The target is YabP, a bacterial sporulation protein, and the sequence used here may cover just one domain of it. The binding site lies mostly on β-strands, with some neighboring loop, and mixes hydrophobic side chains with polar and charged ones.

Target sequence: MEEKVRVKRPHRLNMEDRKRIDFTGITDVVSFDPVKVVLESDYGHITIKGEGLHVNRLSVEKGELDLDGRVDSVCYSEAGMKNKQDSFMSRLLR

The binder is a 120-residue nanobody, numbered sequentially along its chain rather than by an antibody scheme.

Starting sequence: QVKLQQSGGGLVQPGGSLRLSCAASESLSSYFTMGWYRQAPGNQRELVATILGNGVTDYADSVKGRFTISRDNAKNTVYLQMNNLEPGDTAVYYCNLKVYSEDEGTQPYWGQGTQVTVSS

This is the structural model for those sequences.
Amino acid sequence: MEEKVRVKRPHRLNMEDRKRIDFTGITDVVSFDPVKVVLESDYGHITIKGEGLHVNRLSVEKGELDLDGRVDSVCYSEAGMKNKQDSFMSRLLR
Amino acid sequence: QVKLQQSGGGLVQPGGSLRLSCAASESLSSYFTMGWYRQAPGNQRELVATILGNGVTDYADSVKGRFTISRDNAKNTVYLQMNNLEPGDTAVYYCNLKVYSEDEGTQPYWGQGTQVTVSS
């Protein structure tokens, strides 16, 4: 039995003047508050810290997010091992 | 451990409406994202609607203008109002809550699922 290999969604980040940051390749928006936003991507969790952060545009289906506000940091960390929705859904479908 | 209890659903004729509810078992930070997904037999689960902690919403193209997600943070509950239902909306609907901590990363929680059937 072969493991299924998923193609990682291409991910890009563009920041202008620390006042706007645009993302592609986002797989999820996990939490959002004006000083801290946590996103998921196929390349890890993305934690954005700042002040007055708010959503300018969101398309979860296309994996796109535009934030406005003062951006203080953008930090990547490794995604958890539970990046597979199959295991959770398997428990639900039993 | 957060548990999500769903209610609503059922059988409805095309053009009809249903409202789904999903309540979390405990009070959580209002900043965490909630949403609705659906899965028809033989298909992968697909996102239907998402609502961020600050109330920003987004929808799959197939349901825009017909479905509305909302949340009541005081009750830890998310809702999905489904109008103008079509046979293609037939699926099991699951609510979802995502919780994040630095120690554990993202922990998804899922409701038990509720069947929505659109049939004449």
């Amino acid at each position: 039995m072969e493991e299924k290999v998923r193609v990682k969604r291409p991910h890009r980040l563009n920041m202008e003047d620390r006042k706007r940051i645009d993302f592609t390749g986002i797989t999820d928006v996990v939490s959002f508050d004006p000083v801290k936003v946590v996103l998921e991507s196929d390349y890890g969790h993305i934690t954005i810290k700042g002040e007055g952060l708010h959503v300018n545009r969101l398309s979860v289906e296309k994996g796109e997010l535009d934030l406005d506000g003062r951006v203080d940091s953008v930090c990547y960390s490794e995604a958890g091992m539970k990046n597979k929705q199959d295991s959770f859904m398997s428990r639900l479908l039993r | 451990q957060v548990k999500l209890q769903q209610s609503g659903g059922g059988l409805v004729q095309p053009g009809g409406s249903l409202r789904l509810s999903c309540a979390a078992s405990e009070s959580l930070s209002s900043y965490f994202t909630m949403g609705w997904y659906r899965q028809a037999p033989g298909n992968q689960r697909e996102l239907v609607a998402t609502i961020l902690g600050n109330g920003v919403t987004d929808y799959a193209d197939s349901v825009k203008g017909r479905f509305t997600i909302s949340r009541d943070n005081a009750k830890n509950t998310v809702y999905l109002q489904m109008n103008n239902l079509e046979p293609g909306d037939t699926a099991v609907y699951y609510c979802n809550l995502k919780v994040y901590s630095e120690d554990e990363g993202t922990q998804p929680y899922w409701g038990q699922g509720t069947q929505v059937t659109v049939s004449s």

All structures and binding outcomes here are computed predictions, and none has been measured. Each candidate is built from, and compared with, the best design so far, which I call the baseline.

The first candidate combines Leu52→Gly in the binder's CDR2 with Gly105→Pro in CDR3. Leu52 rests against the target's Val29, Phe32 and Leu58, while Gly105 only grazes the target's His45. After these mutations, the binder is predicted to lose a great deal of affinity relative to the baseline. It has no reliable modeled position on the target. Removing a hydrophobic side chain and stiffening a loop could each be costly, and this pair cannot separate the two.

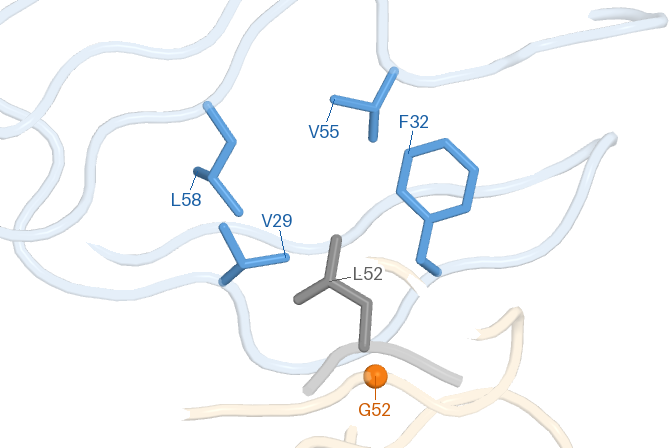
Leu52→Gly, overlaid on the earlier design's pose near target Val29, Phe32 and Leu58, with the old side chain gray, the new one orange and target residues blue. Throughout, dashed lines are the polar contacts of just the one model drawn; only those that persist from model to model count as bonds in the text.

Next comes Tyr31→Asp in CDR1. The tyrosine lies against the target's Phe32 and Asp33, and its backbone hydrogen-bonds to that of Phe32. Benchmarked against the baseline, the variant ranks higher for predicted binding, and it becomes the new baseline. Asp31 keeps the backbone bond but gives up the ring's contacts and puts a negative charge near the target's Asp33. Those contacts do not explain the gain, though a small polar residue may simply sit more comfortably here.

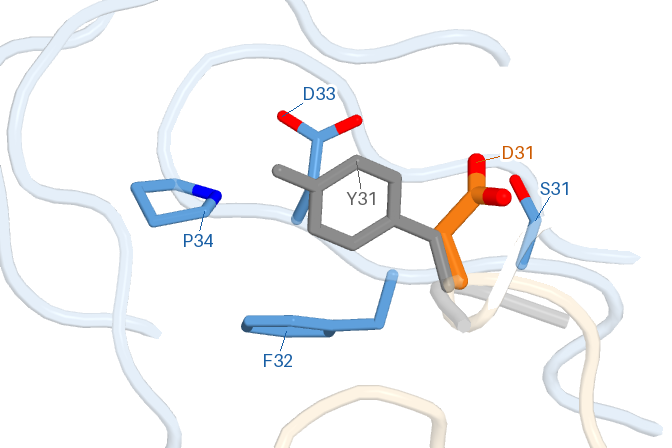
Tyr31→Asp beside target Ser31, Phe32 and Asp33.

Lys98→Arg and Asp103→Ala come together in CDR3, where Lys98 forms a salt bridge with the target's Asp28 and Asp103 forms one with the target's Lys82. According to the prediction, the pair makes the binder worse at holding the target. Arg98 keeps its bridge and also reaches the target's Val30, but Ala103 makes no lasting contact, and the binder's Thr33 loses its packing against Val30. Either the missing bridge or crowding by arginine could be responsible.

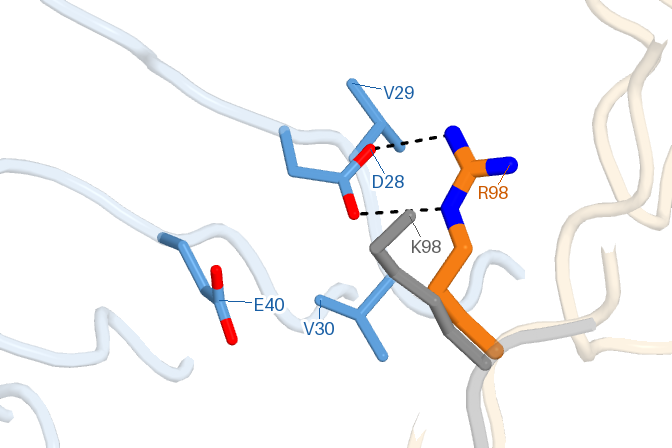
Lys98→Arg near target Asp28, Val30 and Glu40.

Asp58→Tyr changes a CDR2 residue that lies along the target's Leu58 and Ser59 and hydrogen-bonds to the backbone of Val60. The modeled affinity falls far below the baseline's, and the binder finds no convincing placement. A short carboxylate is well suited to accepting a bond from a backbone NH, and a long aromatic side chain probably cannot reproduce that geometry.

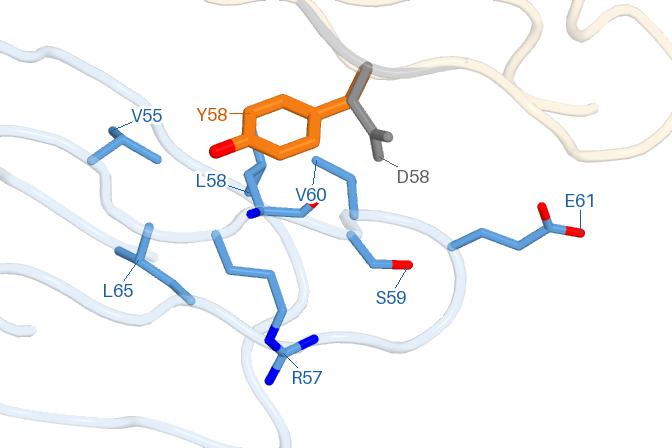
Asp58→Tyr, overlaid on the earlier design's pose, by target Leu58, Ser59 and Val60.

Asp31→Phe replaces the binder residue that pairs with the backbone of the target's Phe32 and sits near its Asp33. This variant ranks below the baseline for predicted binding. Phenylalanine keeps the backbone bond, removes the like-charge pairing and touches Phe32 and Asp33 as tyrosine did. Both aromatics thus trail aspartate, suggesting that covering this patch with a ring is of little value.

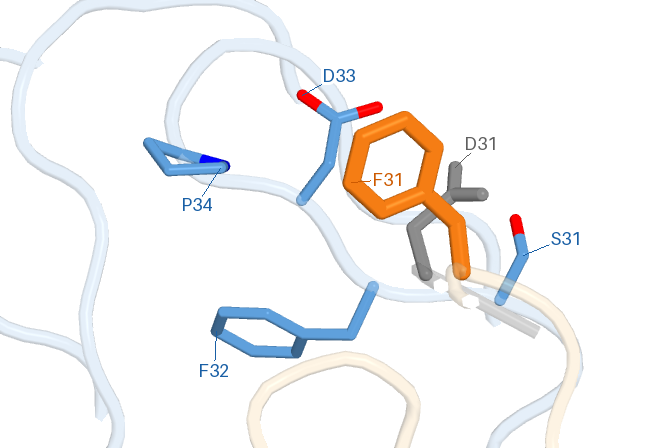
Asp31→Phe beside target Ser31, Phe32 and Asp33.

Leu52→Phe enlarges the binder side chain that nestles among the target's Val29, Phe32 and Leu58. The prediction has the binder much worse at holding the target, with no dependable docking arrangement. Since both residues are hydrophobic, shape is the likely problem: a flat, rigid ring may not fit the space that leucine fills.

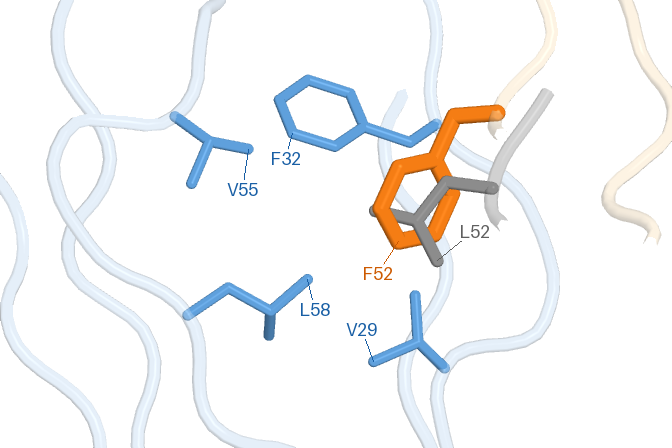
Leu52→Phe among target Val29, Phe32, Val55 and Leu58.

Gly105→Ile adds a side chain where CDR3 just brushes the target's His45 and Gly80. After this mutation, the binder is expected to show a large loss in affinity, and its position becomes uncertain. Glycine contributes little direct contact, so I suspect the loop needs either its small size or its backbone freedom, both of which a β-branched residue takes away.

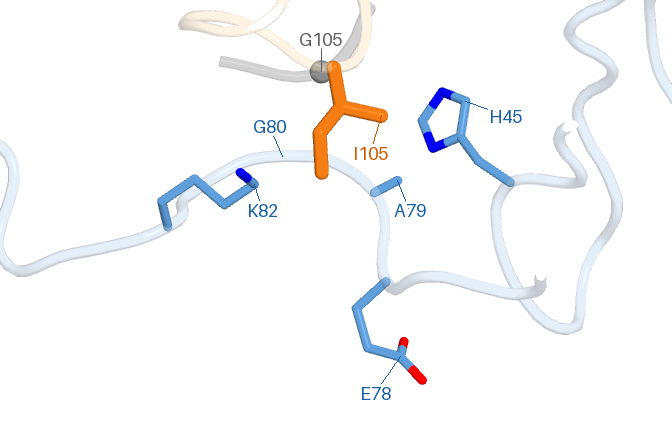
Gly105→Ile, overlaid on the earlier design's pose, near target His45, Ala79 and Gly80.

Thr33→Ile alters a CDR1 residue whose side chain touches the target's Val30 and hydrogen-bonds to the backbone of Val29 and Val30, while its own backbone pairs with Val30. Set against the baseline, the variant ranks far lower for predicted binding, and no trustworthy complex emerges. Isoleucine retains the branching but adds bulk and has no hydroxyl, which would presumably leave the target's backbone groups without their partner.

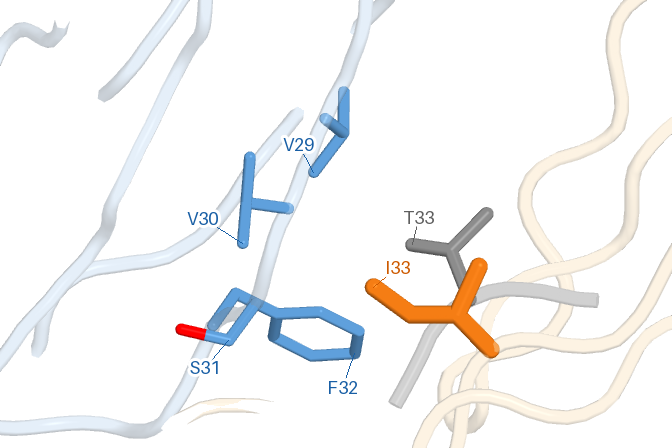
Thr33→Ile beside target Val29, Val30 and Ser31.

Asp58→Phe returns to the binder's contact with the target's Leu58, Ser59 and Val60 backbone. By the prediction, it leaves the binder far less able to hold the target, and the model cannot place it with confidence. Phenylalanine behaves like tyrosine, so the trouble probably lies in trading the carboxylate for a ring, with or without a hydroxyl.

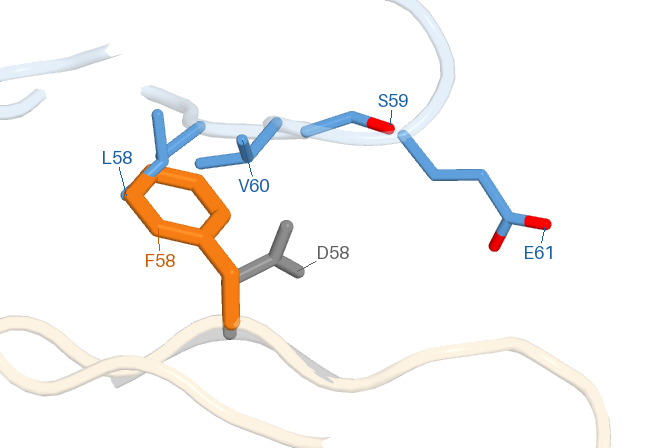
Asp58→Phe, overlaid on the earlier design's pose, by target Leu58, Ser59 and Val60.

Thr33→Arg puts a long, positive side chain in place of the threonine bonded to the backbone of the target's Val29 and Val30. The computed affinity drops steeply from the baseline. Arg33 forms a salt bridge with the target's Asp28, and the binder's Lys98 and Glu102 gain bridges to Glu40 and Lys36, respectively. However, threonine's hydrogen bonds are gone, as is the contact between the binder's Phe32 and the target's Ser31. New charge pairs apparently cannot make up for a close fit to the strand.

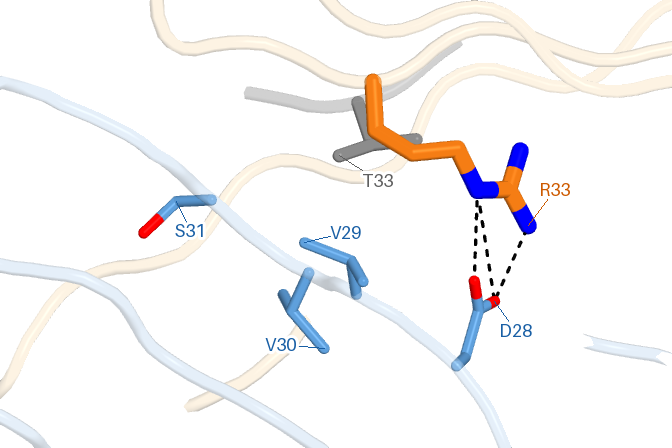
Thr33→Arg near target Asp28, Val29 and Val30.

Gly53→Arg changes a CDR2 residue that makes only glancing contact with the target's Phe32. Compared with the baseline, this candidate ranks much lower for predicted binding and has no well-defined place on the target. The glycine sits between the binder's Leu52 and Asn54, which both touch Phe32, so a large side chain may crowd them or distort the turn.

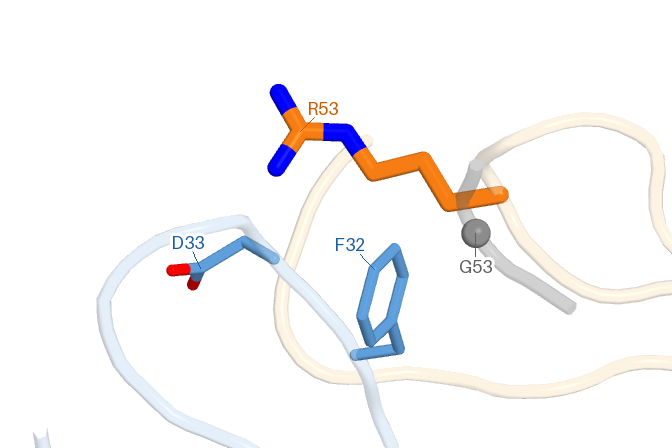
Gly53→Arg near target Phe32 and Asp33.

Gly105→Leu revisits the CDR3 position that skims the target's His45 and Gly80. The prediction makes this binder much worse at holding the target. It settles in a shifted orientation, with Leu105 only lightly touching the target's Ala79 and Gly80. The binder's Lys98 gains contact with Val30, and Glu104 a backbone bond to His45, but its Phe32, Tyr100 and Thr106 lose packing against Ser31, His45 and Glu40, respectively. As with isoleucine, bulk here seems to disturb more than it adds.

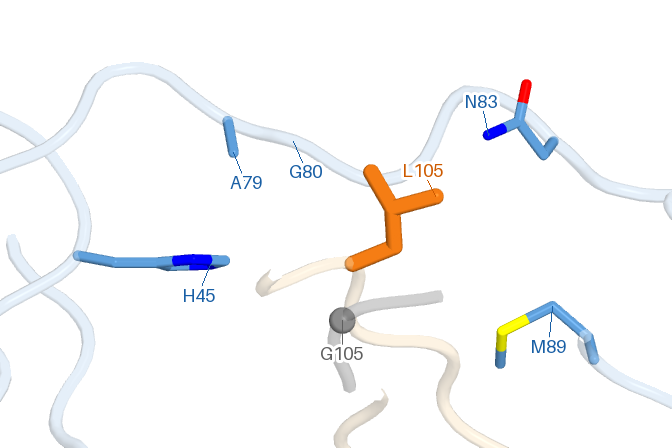
Gly105→Leu near target His45, Ala79 and Gly80.

Thr33→Ser removes just a methyl group from the binder residue that touches the target's Val30 and bonds to the Val29 and Val30 backbone. After this mutation, the predicted affinity is far below the baseline's, and the binding mode is unresolved. A hydroxyl alone is evidently not enough. Threonine's methyl may help fill the space or hold the hydroxyl in the proper orientation.

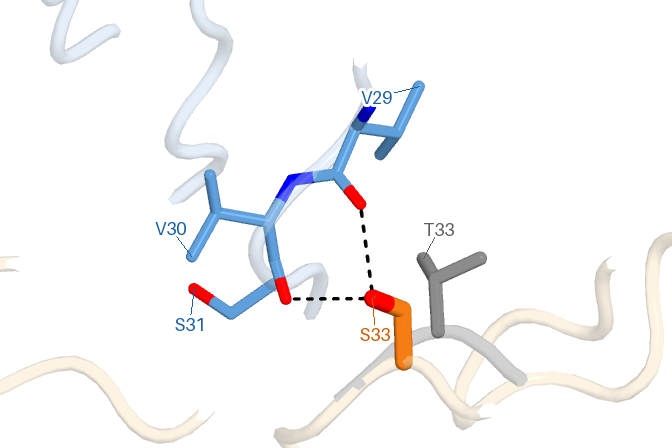
Thr33→Ser beside target Val29, Val30 and Ser31.

Thr50→Asn changes a CDR2 residue in marginal contact with the target's Val60. Benchmarked against the baseline, it ranks higher for predicted binding and is carried forward along with Asp31. Asn50 remains at the edge of Val60 and now also grazes the target's Asp28. An amide could suit the neighborhood of that carboxylate, but such light contacts offer no firm explanation.

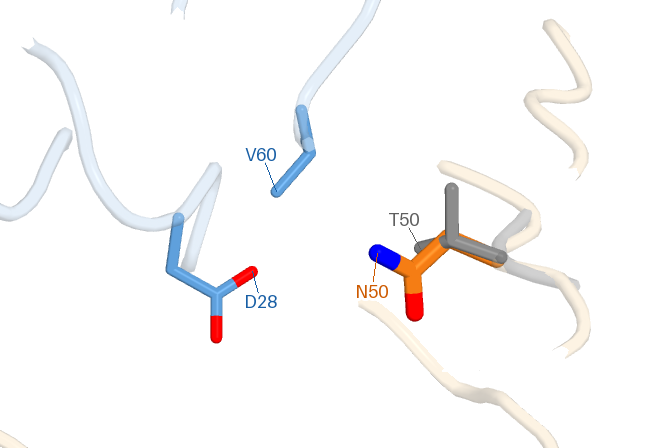
Thr50→Asn near target Asp28 and Val60.

Asp31→Phe is now tested with Asn50 in place. In this baseline, the binder's Asp31 hydrogen-bonds to the target's Ser31, besides pairing with the Phe32 backbone and lying near Asp33. According to the prediction, the mutation weakens the binder's hold. The ring again lies against Phe32 and Asp33 and the backbone bond survives, but the bond to Ser31 is lost. This supports a preference for a small polar residue, even one close to a like charge.

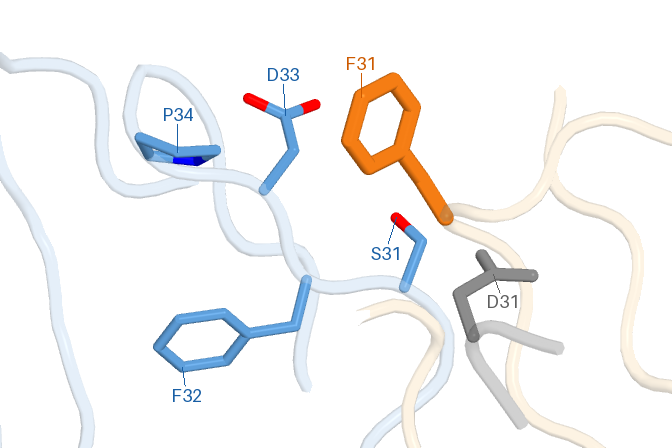
Asp31→Phe next to target Ser31, Phe32 and Asp33.

Asp58→Asn keeps the size but removes the charge of the binder residue that touches the target's Leu58 and Ser59 and bonds to the Val60 backbone. The binder is predicted to suffer a large loss in affinity. Asn58 touches Leu58 and Val60, but the hydrogen bond and the Ser59 contact disappear. Since a near match in shape fares poorly too, the carboxylate itself, a stronger acceptor than an amide, is probably what all the replacements lack.

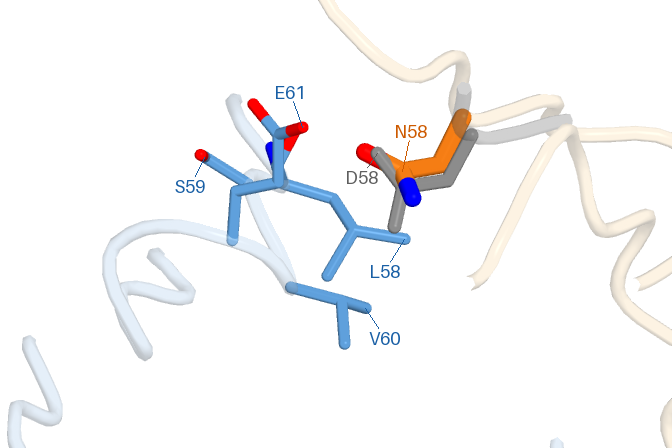
Asp58→Asn by target Leu58, Ser59 and Val60.

Ser101→Arg and Thr106→Pro come together in CDR3. Ser101 has no persistent contact with the target, whereas Thr106 touches its Val30 and Glu40 and hydrogen-bonds to Glu40 and His45. The variant ranks above the baseline for predicted binding, and both mutations are kept. Arg101 makes no lasting contact either. Pro106 gives up the hydrogen bonds but sits against Val30, Glu40 and His45, and the binder's Tyr100 gains contact with the target's Lys36. Proline may steady the loop, and arginine may offset nearby acidic residues, but neither can be credited alone.

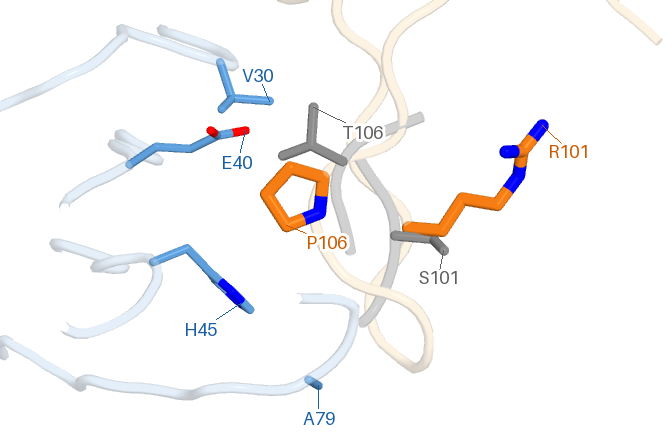
Thr106→Pro, made together with Ser101→Arg, near target Val30, Glu40 and His45.

Thr33→Ser is then paired with Pro106→Ser. In this baseline, Thr33 hydrogen-bonds to the backbone of the target's Val29 and Val30, and Pro106 lies against Val30, Glu40 and His45. The prediction leaves the binder far worse at holding the target. Ser33 preserves the hydrogen bonds, and Ser106 touches Val30 and His45 and bonds to Glu40, while the binder's Val56 loses contact with the target's Val55. These modest changes do not account for so large a drop. Thr33→Ser was very costly by itself earlier, so the loss need not come from removing proline.

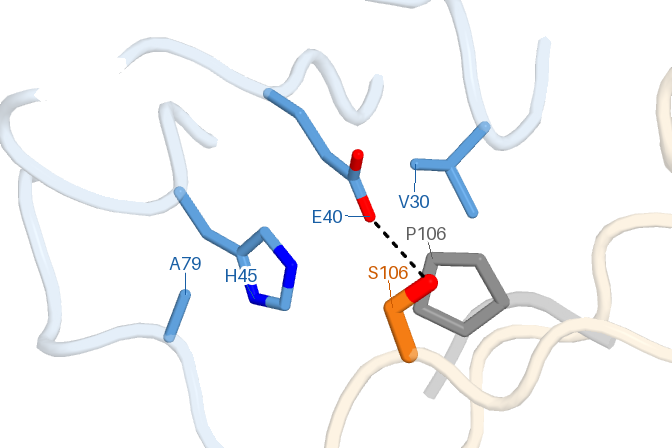
Pro106→Ser, made together with Thr33→Ser, near target Val30, Glu40 and His45.

The best design overall carries Tyr31→Asp, Thr50→Asn, Ser101→Arg and Thr106→Pro. It ranks far above the starting nanobody for predicted binding, and its interface is modeled with confidence.

Final sequence: QVKLQQSGGGLVQPGGSLRLSCAASESLSSDFTMGWYRQAPGNQRELVANILGNGVTDYADSVKGRFTISRDNAKNTVYLQMNNLEPGDTAVYYCNLKVYREDEGPQPYWGQGTQVTVSS

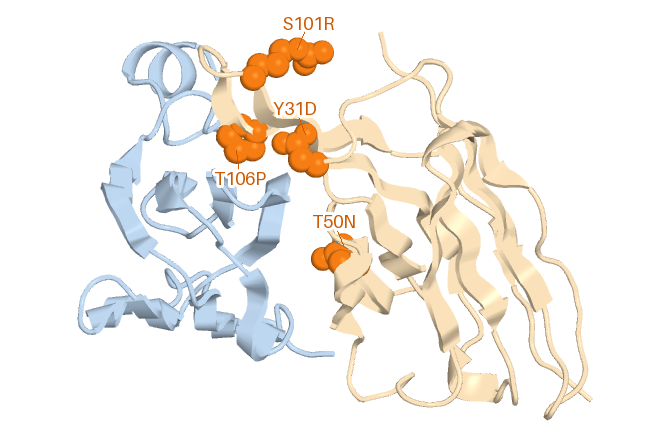
The final complex, with the target pale blue, the binder pale orange and side chains that differ from the start as orange spheres.

For this target, the predictions favor a binder that fits closely against exposed backbone. That means threonine at binder position 33, bonded to the target's Val29 and Val30, and aspartate at 58, bonded to Val60. Leucine at 52 supplies the hydrophobic contact with the target's Val29, Phe32 and Leu58, and glycines at 53 and 105 appear to give the loops room or flexibility. Around these, the predictions prefer aspartate to an aromatic at 31, asparagine to threonine at 50, and Arg101 with Pro106 as a pair. The final model also has the binder's Lys98 and Glu102 bridging to the target's Asp28 and Lys36, and Tyr100 against Lys36, Val38 and His45, though none of these is tested alone.

The changes to avoid are rings at binder positions 31, 52 and 58, bulky side chains in place of those glycines, and new salt bridges that cost the bonds to the target's backbone. Even Thr33→Ser and Asp58→Asn, conservative as they look, are predicted to weaken binding severely.